The target was a 2EXR domain-containing protein from the fungus Talaromyces, and the sequence used may represent a single domain of it.

Target sequence: MFHIFSALPAELRLYIWRLSLVHVEPVVGISCVRGVHPTSRRFARLFRASRENPPQLRVSCEARNEALRVYSPYFATEYVPNSRIYLAPDRDIVRLPDSLLGYLGPAELTAIRRLTVQINDYMFFGAYWMEVMWKLSNLIELELVVVLNLPVYTISDDLLQATGLDDTETHSLAKLKQAFVESARTNPEWKLPRIMVTSDSGKAIGEVTVLPEDIEQPDGQ

The starting design was a helical minibinder of 67 residues: SLEEVLAKARRVAGDDERLLDHIDAIADNPRLARKRARVAERILDGDFSPKAEELRKILAAVPDDDD

Here is the predicted structure of the unmutated complex.
């Protein structure tokens, strides 16, 4: 009785495996467990995902072969090399906090096509992470999730001057656009992704678009 | 030296993940350490806690790499 599946023609078995791989949540949240070197520098010891790896990897050779046509392993570390997160870059959205951007290795930098970054403070994003953004060589979609209810200590004179007292949405979009424009001027061959800025409540704030006139930089605008 | 400044900063930050994230970013690229330290100092400028004040003073000692 338990061999009814194995009695099906191979074409039907493969079709069933392929259907089983379609219904997968596309957003993969990434977190890490950090270690500390003797020099007190932190490192990523182990990555974890909000989504389980495809169970087809453990069912049979046939199921595994079909899963591997879609999924590849990522986020291995030298400390836990058997712990891997399987992604399908053609459809998966990688979601991570900005502090993990520095831990992305060459495999992740070339593979990630869709990225959501949880930005802790949009004022530092350009200074810390623009180099990573243009190293993501195949990135086509970028969502930047910003915190707008900043503590008083993060509201600066720049906020007050640029937007007045109550328009942090406009200021966040302007600061993020400025960072991408400055990086695009420095890296003119960079193909920027589609960039959306949203609040941590899910509200769409706007899109960052870098126009040719932004790159031509009329000083003093 | 940069490593001595950063080691002191990490001791002050303790297990505060947000402060440790800034210190890690400064350490990640020594060529940009002074610039990144200035960004962190401005973010901390509005934080009146004793830990943030001490950290700001330590980060002010991050050296320039433009000799």
């Amino acid at each position: 009785m338990f061999h009814i599946f194995s009695a099906l023609p191979a074409e039907l078995r493969l079709y069933i495996w392929r259907l089983s791989l379609v219904h997968v949540e596309p957003v993969v949240g990434i977190s890490c467990v950090r270690g500390v070197h003797p020099t007190s520098r932190r490192f990523a010891r182990l990555f974890r995902a909000s989504r389980e790896n495809p169970p087809q990897l453990r069912v049979s050779c046939e199921a595994r072969n079909e899963a591997l046509r879609v999924y590849s392993p990522y986020f291995a570390t030298e400390y836990v090399p058997n712990s891997r997160i399987y992604l399908a870059p053609d459809r998966d959205i990688v979601r991570l906090p900005d502090s993990l951007l520095g831990y992305l290795g060459p495999a992740e930098l070339t593979a990630i096509r869709r990225l959501t970054v949880q930005i802790n403070d949009y004022m530092f994003f350009g200074a810390y992470w623009m180099e990573v953004m243009w190293k993501l060589s195949n990135l086509i979609e970028l969502e930047l999730v910003v915190v707008l209810n900043l503590p008083v200590y993060t509201i600066s004179d720049d906020l007050l001057q640029a937007t007045g007292l109550d328009d942090t949405e406009t200021h966040s979009l302007a600061k993020l656009k400025q960072a991408f424009v400055e990086s695009a001027r420095t890296n003119p061959e960079w193909k920027l992704p589609r960039i959306m800025v949203t609040s941590d409540s899910g509200k769409a704030i706007g899109e960052v678009t870098v126009l040719p006139e932004d790159i031509e930089q009329p000083d003093g605008q | 030296s940069l490593e001595e400044v950063l080691a002191k900063a990490r001791r002050v930050a303790g297990d505060d993940e947000r402060l440790l994230d800034h210190i890690d970013a400064i350490a990640d690229n020594p060529r940009l350490a002074r610039k990144r330290a200035r960004v962190a100092e401005r973010i901390l400028d509005g934080d009146f806690s004793p830990k943030a004040e001490e950290l700001r003073k330590i980060l002010a000692a991050v050296p320039d790499d433009d000799d």

The target's site combined strand residues, including R34, S40, R41 and R42, with a helical surface bearing F124, Y128, W129 and E131. It thus offered positive charge in one area and aromatic rings beside an acid in another. Binding was never measured, and every structure and outcome here came from computational prediction. All substitutions were in the binder, and each candidate was compared with its parent, the best design up to that point.

The first candidate combined E17K and A25V in helix 2. E17 had formed a salt bridge with target R42, and A25 had rested against target Y128. The pair was predicted to bind far worse, and no reliable binding arrangement emerged. Lysine may have been repelled by R42, or valine may have crowded the ring, but the effects could not be separated.

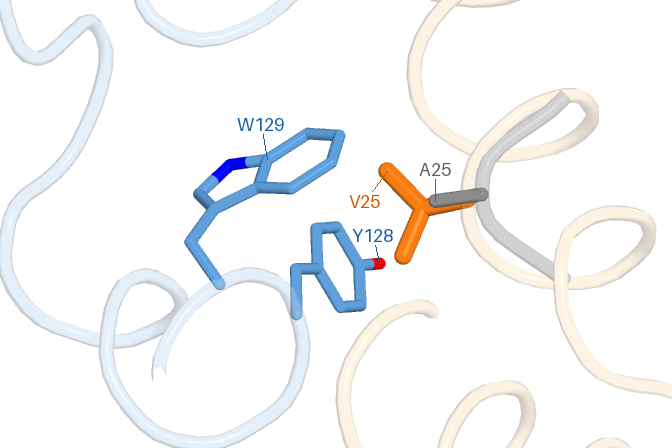
A25V near target Y128 and W129, with the variant overlaid on the parent's pose, the old side chain gray, the new one orange and target residues blue. Each close-up shows one of several predicted models, with close polar atoms joined by dashes; a bond that most other predictions lack is treated as absent in the text.

Next came H22F with R36I. H22, in helix 2, had touched target F124 and Y128 and hydrogen-bonded to the latter. R36, in helix 3, had lain against Y128 and hydrogen-bonded to the target backbone at A127 and Y128. These substitutions were predicted to destabilize the complex severely, leaving the binder's placement uncertain. Neither new side chain could form hydrogen bonds, a plausible cause.

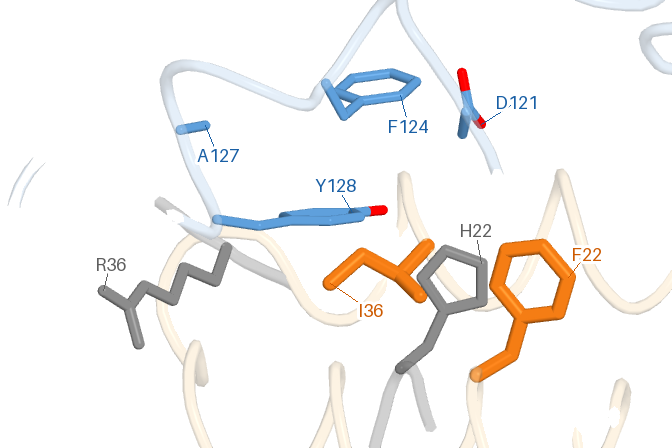
H22F and R36I with target D121, F124, A127 and Y128.

E17I alone replaced the glutamate that had paired with target R42. This candidate was predicted to bind much worse and lacked a trustworthy pose. Since isoleucine added no opposing charge, losing the acid was probably damaging in itself, which also fitted the E17K result.

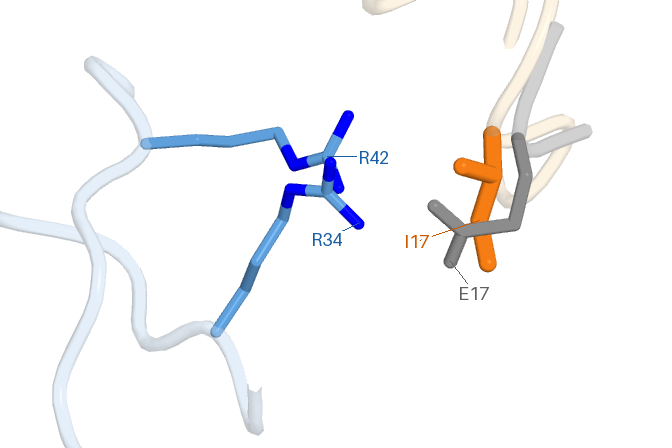
E17I with target R34 and R42.

H22I and R36F revisited the residues that had hydrogen-bonded around target Y128. The prediction was again for far worse binding, with no dependable arrangement. Swapping which position held the ring suggested the same lesson: hydrophobic bulk could not replace this polar pair.

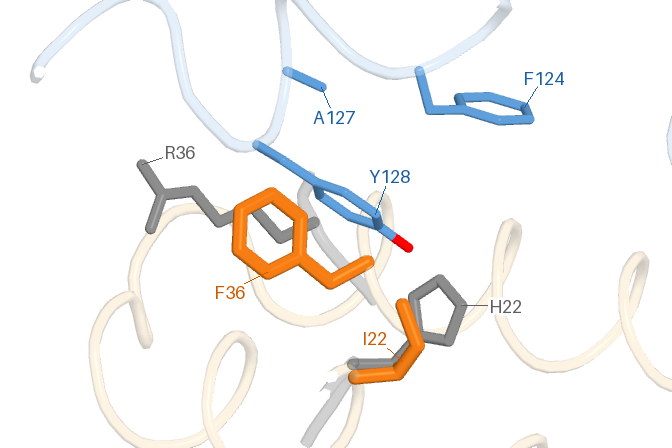
R36F and H22I with target F124, A127 and Y128.

H22V changed only the histidine that had contacted target F124 and Y128. It was predicted to bind worse, and the starting design remained the parent. Valine still touched F124 but lost the packing and hydrogen bond with Y128, while binder R10 slipped off target R41. Histidine probably suited this spot because its ring could both pack and hydrogen-bond.

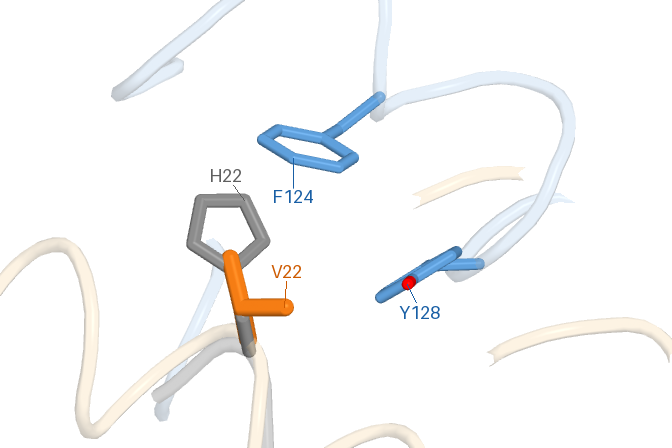
H22V with target F124 and Y128.

The following candidate paired R10Y with D28N. R10, in helix 1, had lain along target S40 and R41 and hydrogen-bonded to the S40 backbone, whereas D28, in helix 2, had only grazed R41. The candidate was predicted to bind far better and became the parent. Y10 kept the packing without the hydrogen bond, and N28 lightly brushed target G102 and W129. Removing a positive charge near R41, or a negative one not far from target E131, might have helped, though the contacts did not explain so large a gain.

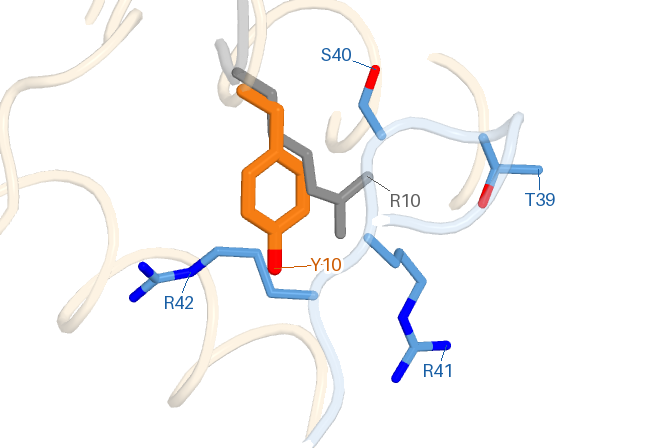
R10Y with target T39, S40, R41 and R42.

Y10E put an acid in place of the ring lying against target S40 and R41. It was predicted to destabilize the complex greatly, and the binder had no convincing placement. Although glutamate might seem a natural partner for the nearby arginines, packing apparently mattered more here than complementary charge.

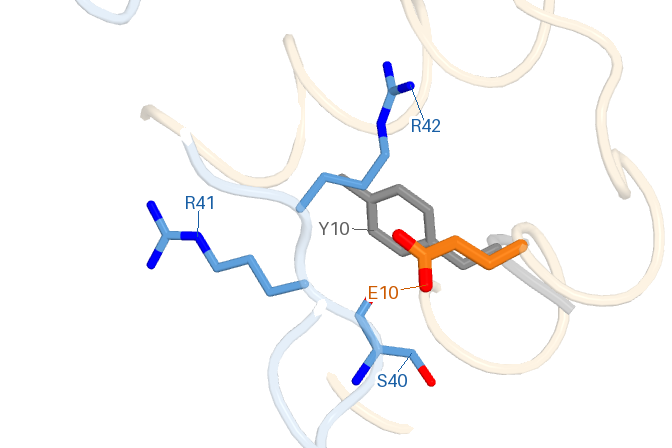
Y10E with target S40, R41 and R42.

R36K shortened the basic side chain that had touched target Y128 and bonded to the backbone there and at A127. This substitution was predicted to stabilize the complex and was carried forward. Lysine retained the packing and backbone hydrogen bond at Y128. Binder N28 gained a hydrogen bond to target E131, and binder N29 and L32 settled against it, although binder D21 lost its salt bridge to target R34. The slimmer side chain may have let the binder sit closer to E131.

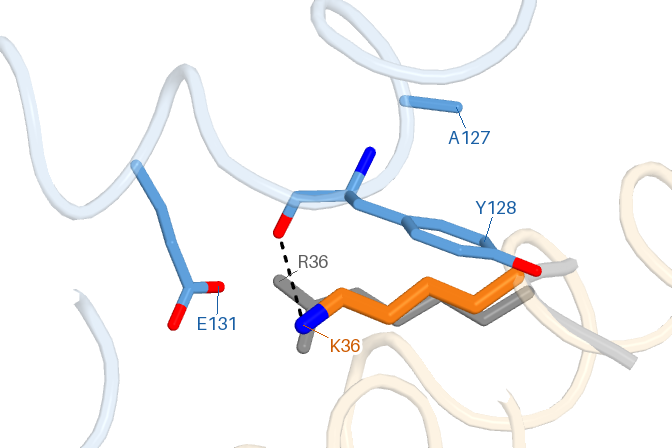
R36K with target A127, Y128 and E131.

Y10R and I43V were then made together. Y10 had rested on target S40 and R41, and I43, in helix 3, on target F124, Y153 and T154. Predicted to bind better, this candidate became the parent. The restored arginine packed on S40 and R41 despite the neighbouring positive charge, and valine touched only F124. These contacts offered no clear reason for the gain. Still, tyrosine was evidently dispensable, hinting that D28N had mattered in the earlier pair.

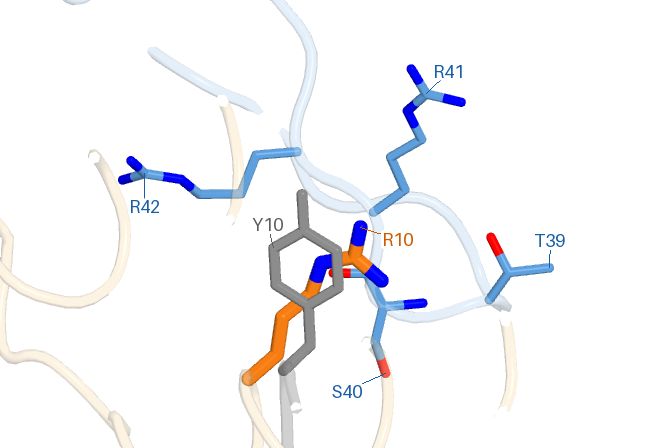
Y10R with target T39, S40, R41 and R42.

Another candidate carried N28P and L44Y. N28 had hydrogen-bonded to target E131, while L44, in helix 3, had made no consistent contact. Binding was predicted to be far worse. The binder shifted, with P28 only skimming target R41 and Y44 reaching target Y153. Binder K36 lost a salt bridge it had by then formed with E131, and binder V39 left target Y128. Proline could not donate a hydrogen bond and may have distorted helix 2, though the tyrosine may also have contributed.

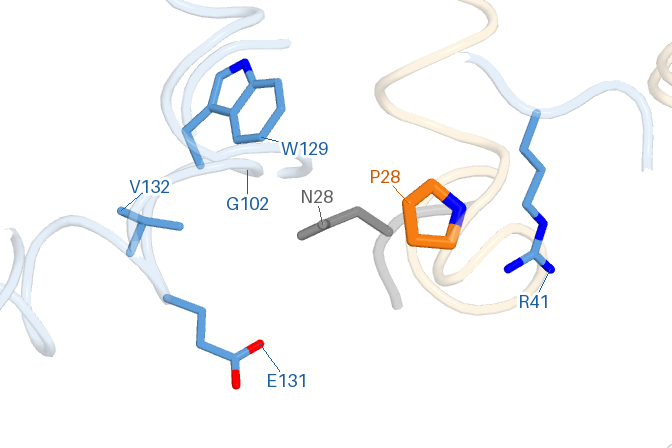
N28P with target R41, G102, W129, E131 and V132.

R10L was combined with L44Y, replacing the arginine against target S40 and R41 and the leucine with no regular partner. The pair was predicted to bind worse and was dropped. L10 touched S40 and R42 instead of R41, and Y44 found no lasting contact. Leucine perhaps lacked the reach of arginine or tyrosine, but it was never tested alone.

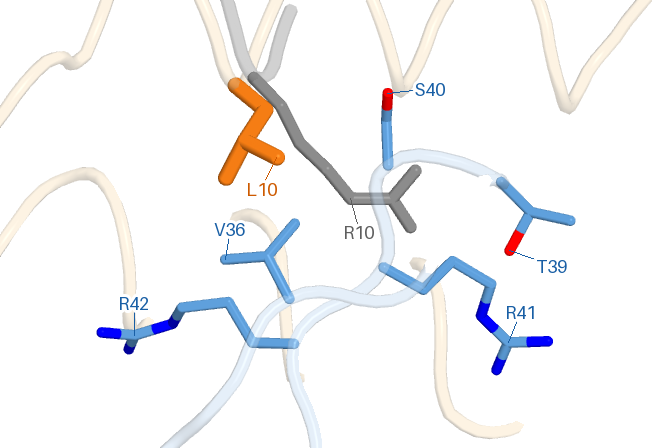
R10L with target V36, T39, S40, R41 and R42.

N29Y and V39L each enlarged a side chain. N29, in the loop after helix 2, had touched and hydrogen-bonded to target E131, and V39, in helix 3, had nestled against target F124, A127 and Y128. Together they were predicted to destabilize the complex markedly. Y29 spread over target E131, V132 and K135, while L39 kept only F124. New polar contacts appeared elsewhere, but binder N28 and L32 lost their contacts with E131, and K36 its bond to the Y128 backbone. The added bulk probably disturbed a close fit.

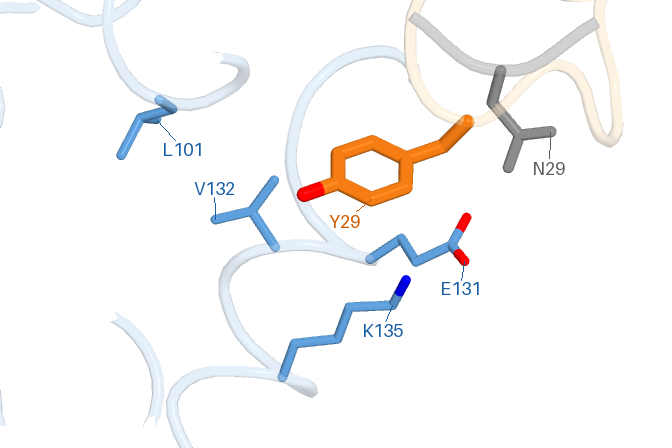
N29Y with target L101, E131, V132 and K135.

D21E and N28L both fell in helix 2. In this parent, D21 had touched target S99 and formed salt bridges with target R34 and R42, and N28 had bonded to target E131. The candidate was predicted to bind about as well as the parent, which was retained. E21 gave up the salt bridges and approached the like-charged target D98, but kept S99 and hydrogen-bonded to target N120. L28 packed against target G102, W129 and E131, and binder E3 paired with target R41. Gains and losses may have cancelled.

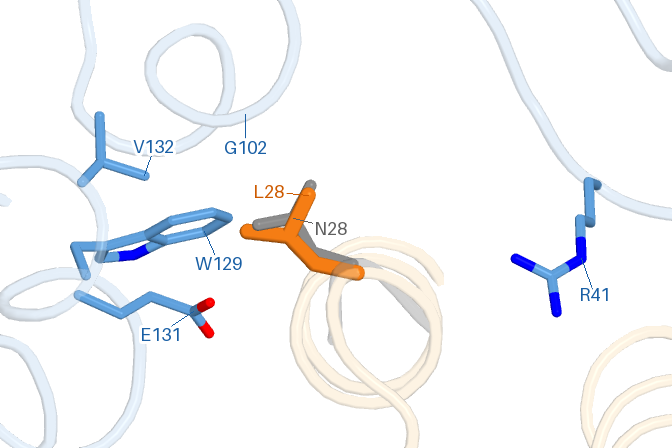
N28L with target R41, G102, W129, E131 and V132.

I58V trimmed a helix 4 residue that had no persistent target contact. Predicted binding was essentially unchanged, and the parent was kept. Valine also stayed clear of the target, which likely explained the indifference.

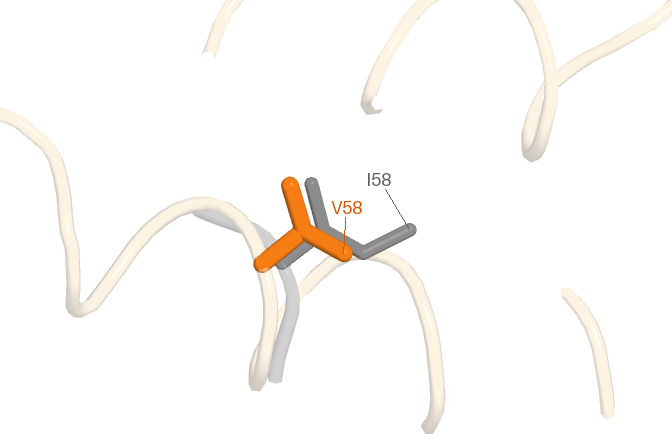
I58V, with no target residue near enough to be drawn.

D21A was paired with K36F. D21 had engaged target R34, R42 and S99, while K36 had packed on target Y128, bonded to its backbone and paired with target E131. This candidate was predicted to bind far worse, with no credible pose. Both substitutions removed charge and hydrogen bonding, so either could have been responsible.

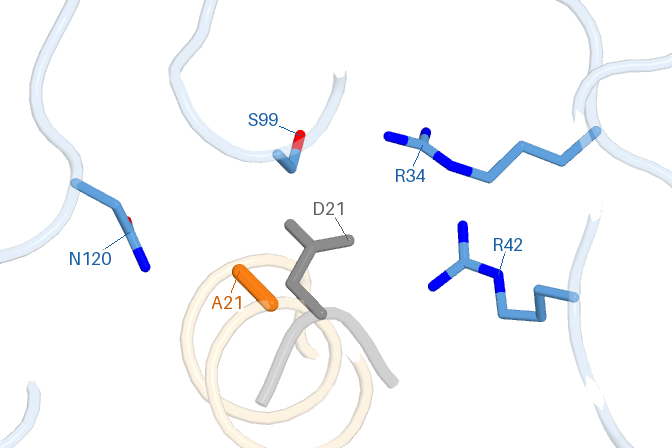
D21A with target R34, R42, S99 and N120.

The best design overall was the one produced by Y10R and I43V. It differed from the start by D28N, R36K and I43V, and was predicted to bind far better than the starting design.

Final sequence: SLEEVLAKARRVAGDDERLLDHIDAIANNPRLARKKARVAERVLDGDFSPKAEELRKILAAVPDDDD

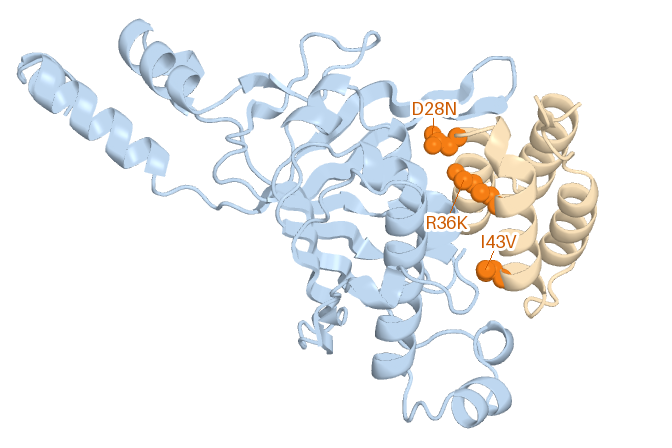
The final complex, with the target pale blue, the binder pale orange and side chains that differ from the start as orange spheres.

The predictions favored a binder that presented acids to target R42, most clearly E17, accompanied by D21 and D24. Around target F124 and Y128, they favored histidine at binder position 22 and lysine at 36, which combined packing with hydrogen bonding, alongside compact A25, V39 and V43. Target E131 was served by binder N28, N29, L32 and K36, although leucine at 28 was tolerated alongside D21E. Against target S40 and R41, binder position 10 did well with arginine or tyrosine. The clearest things to avoid were losing the acid at 17, placing one at 10, and putting valine at 22. On the less certain evidence of paired substitutions, the predictions also disfavored hydrophobic residues at 36, proline at 28, tyrosine at 44 and extra bulk at 25, 29 and 39.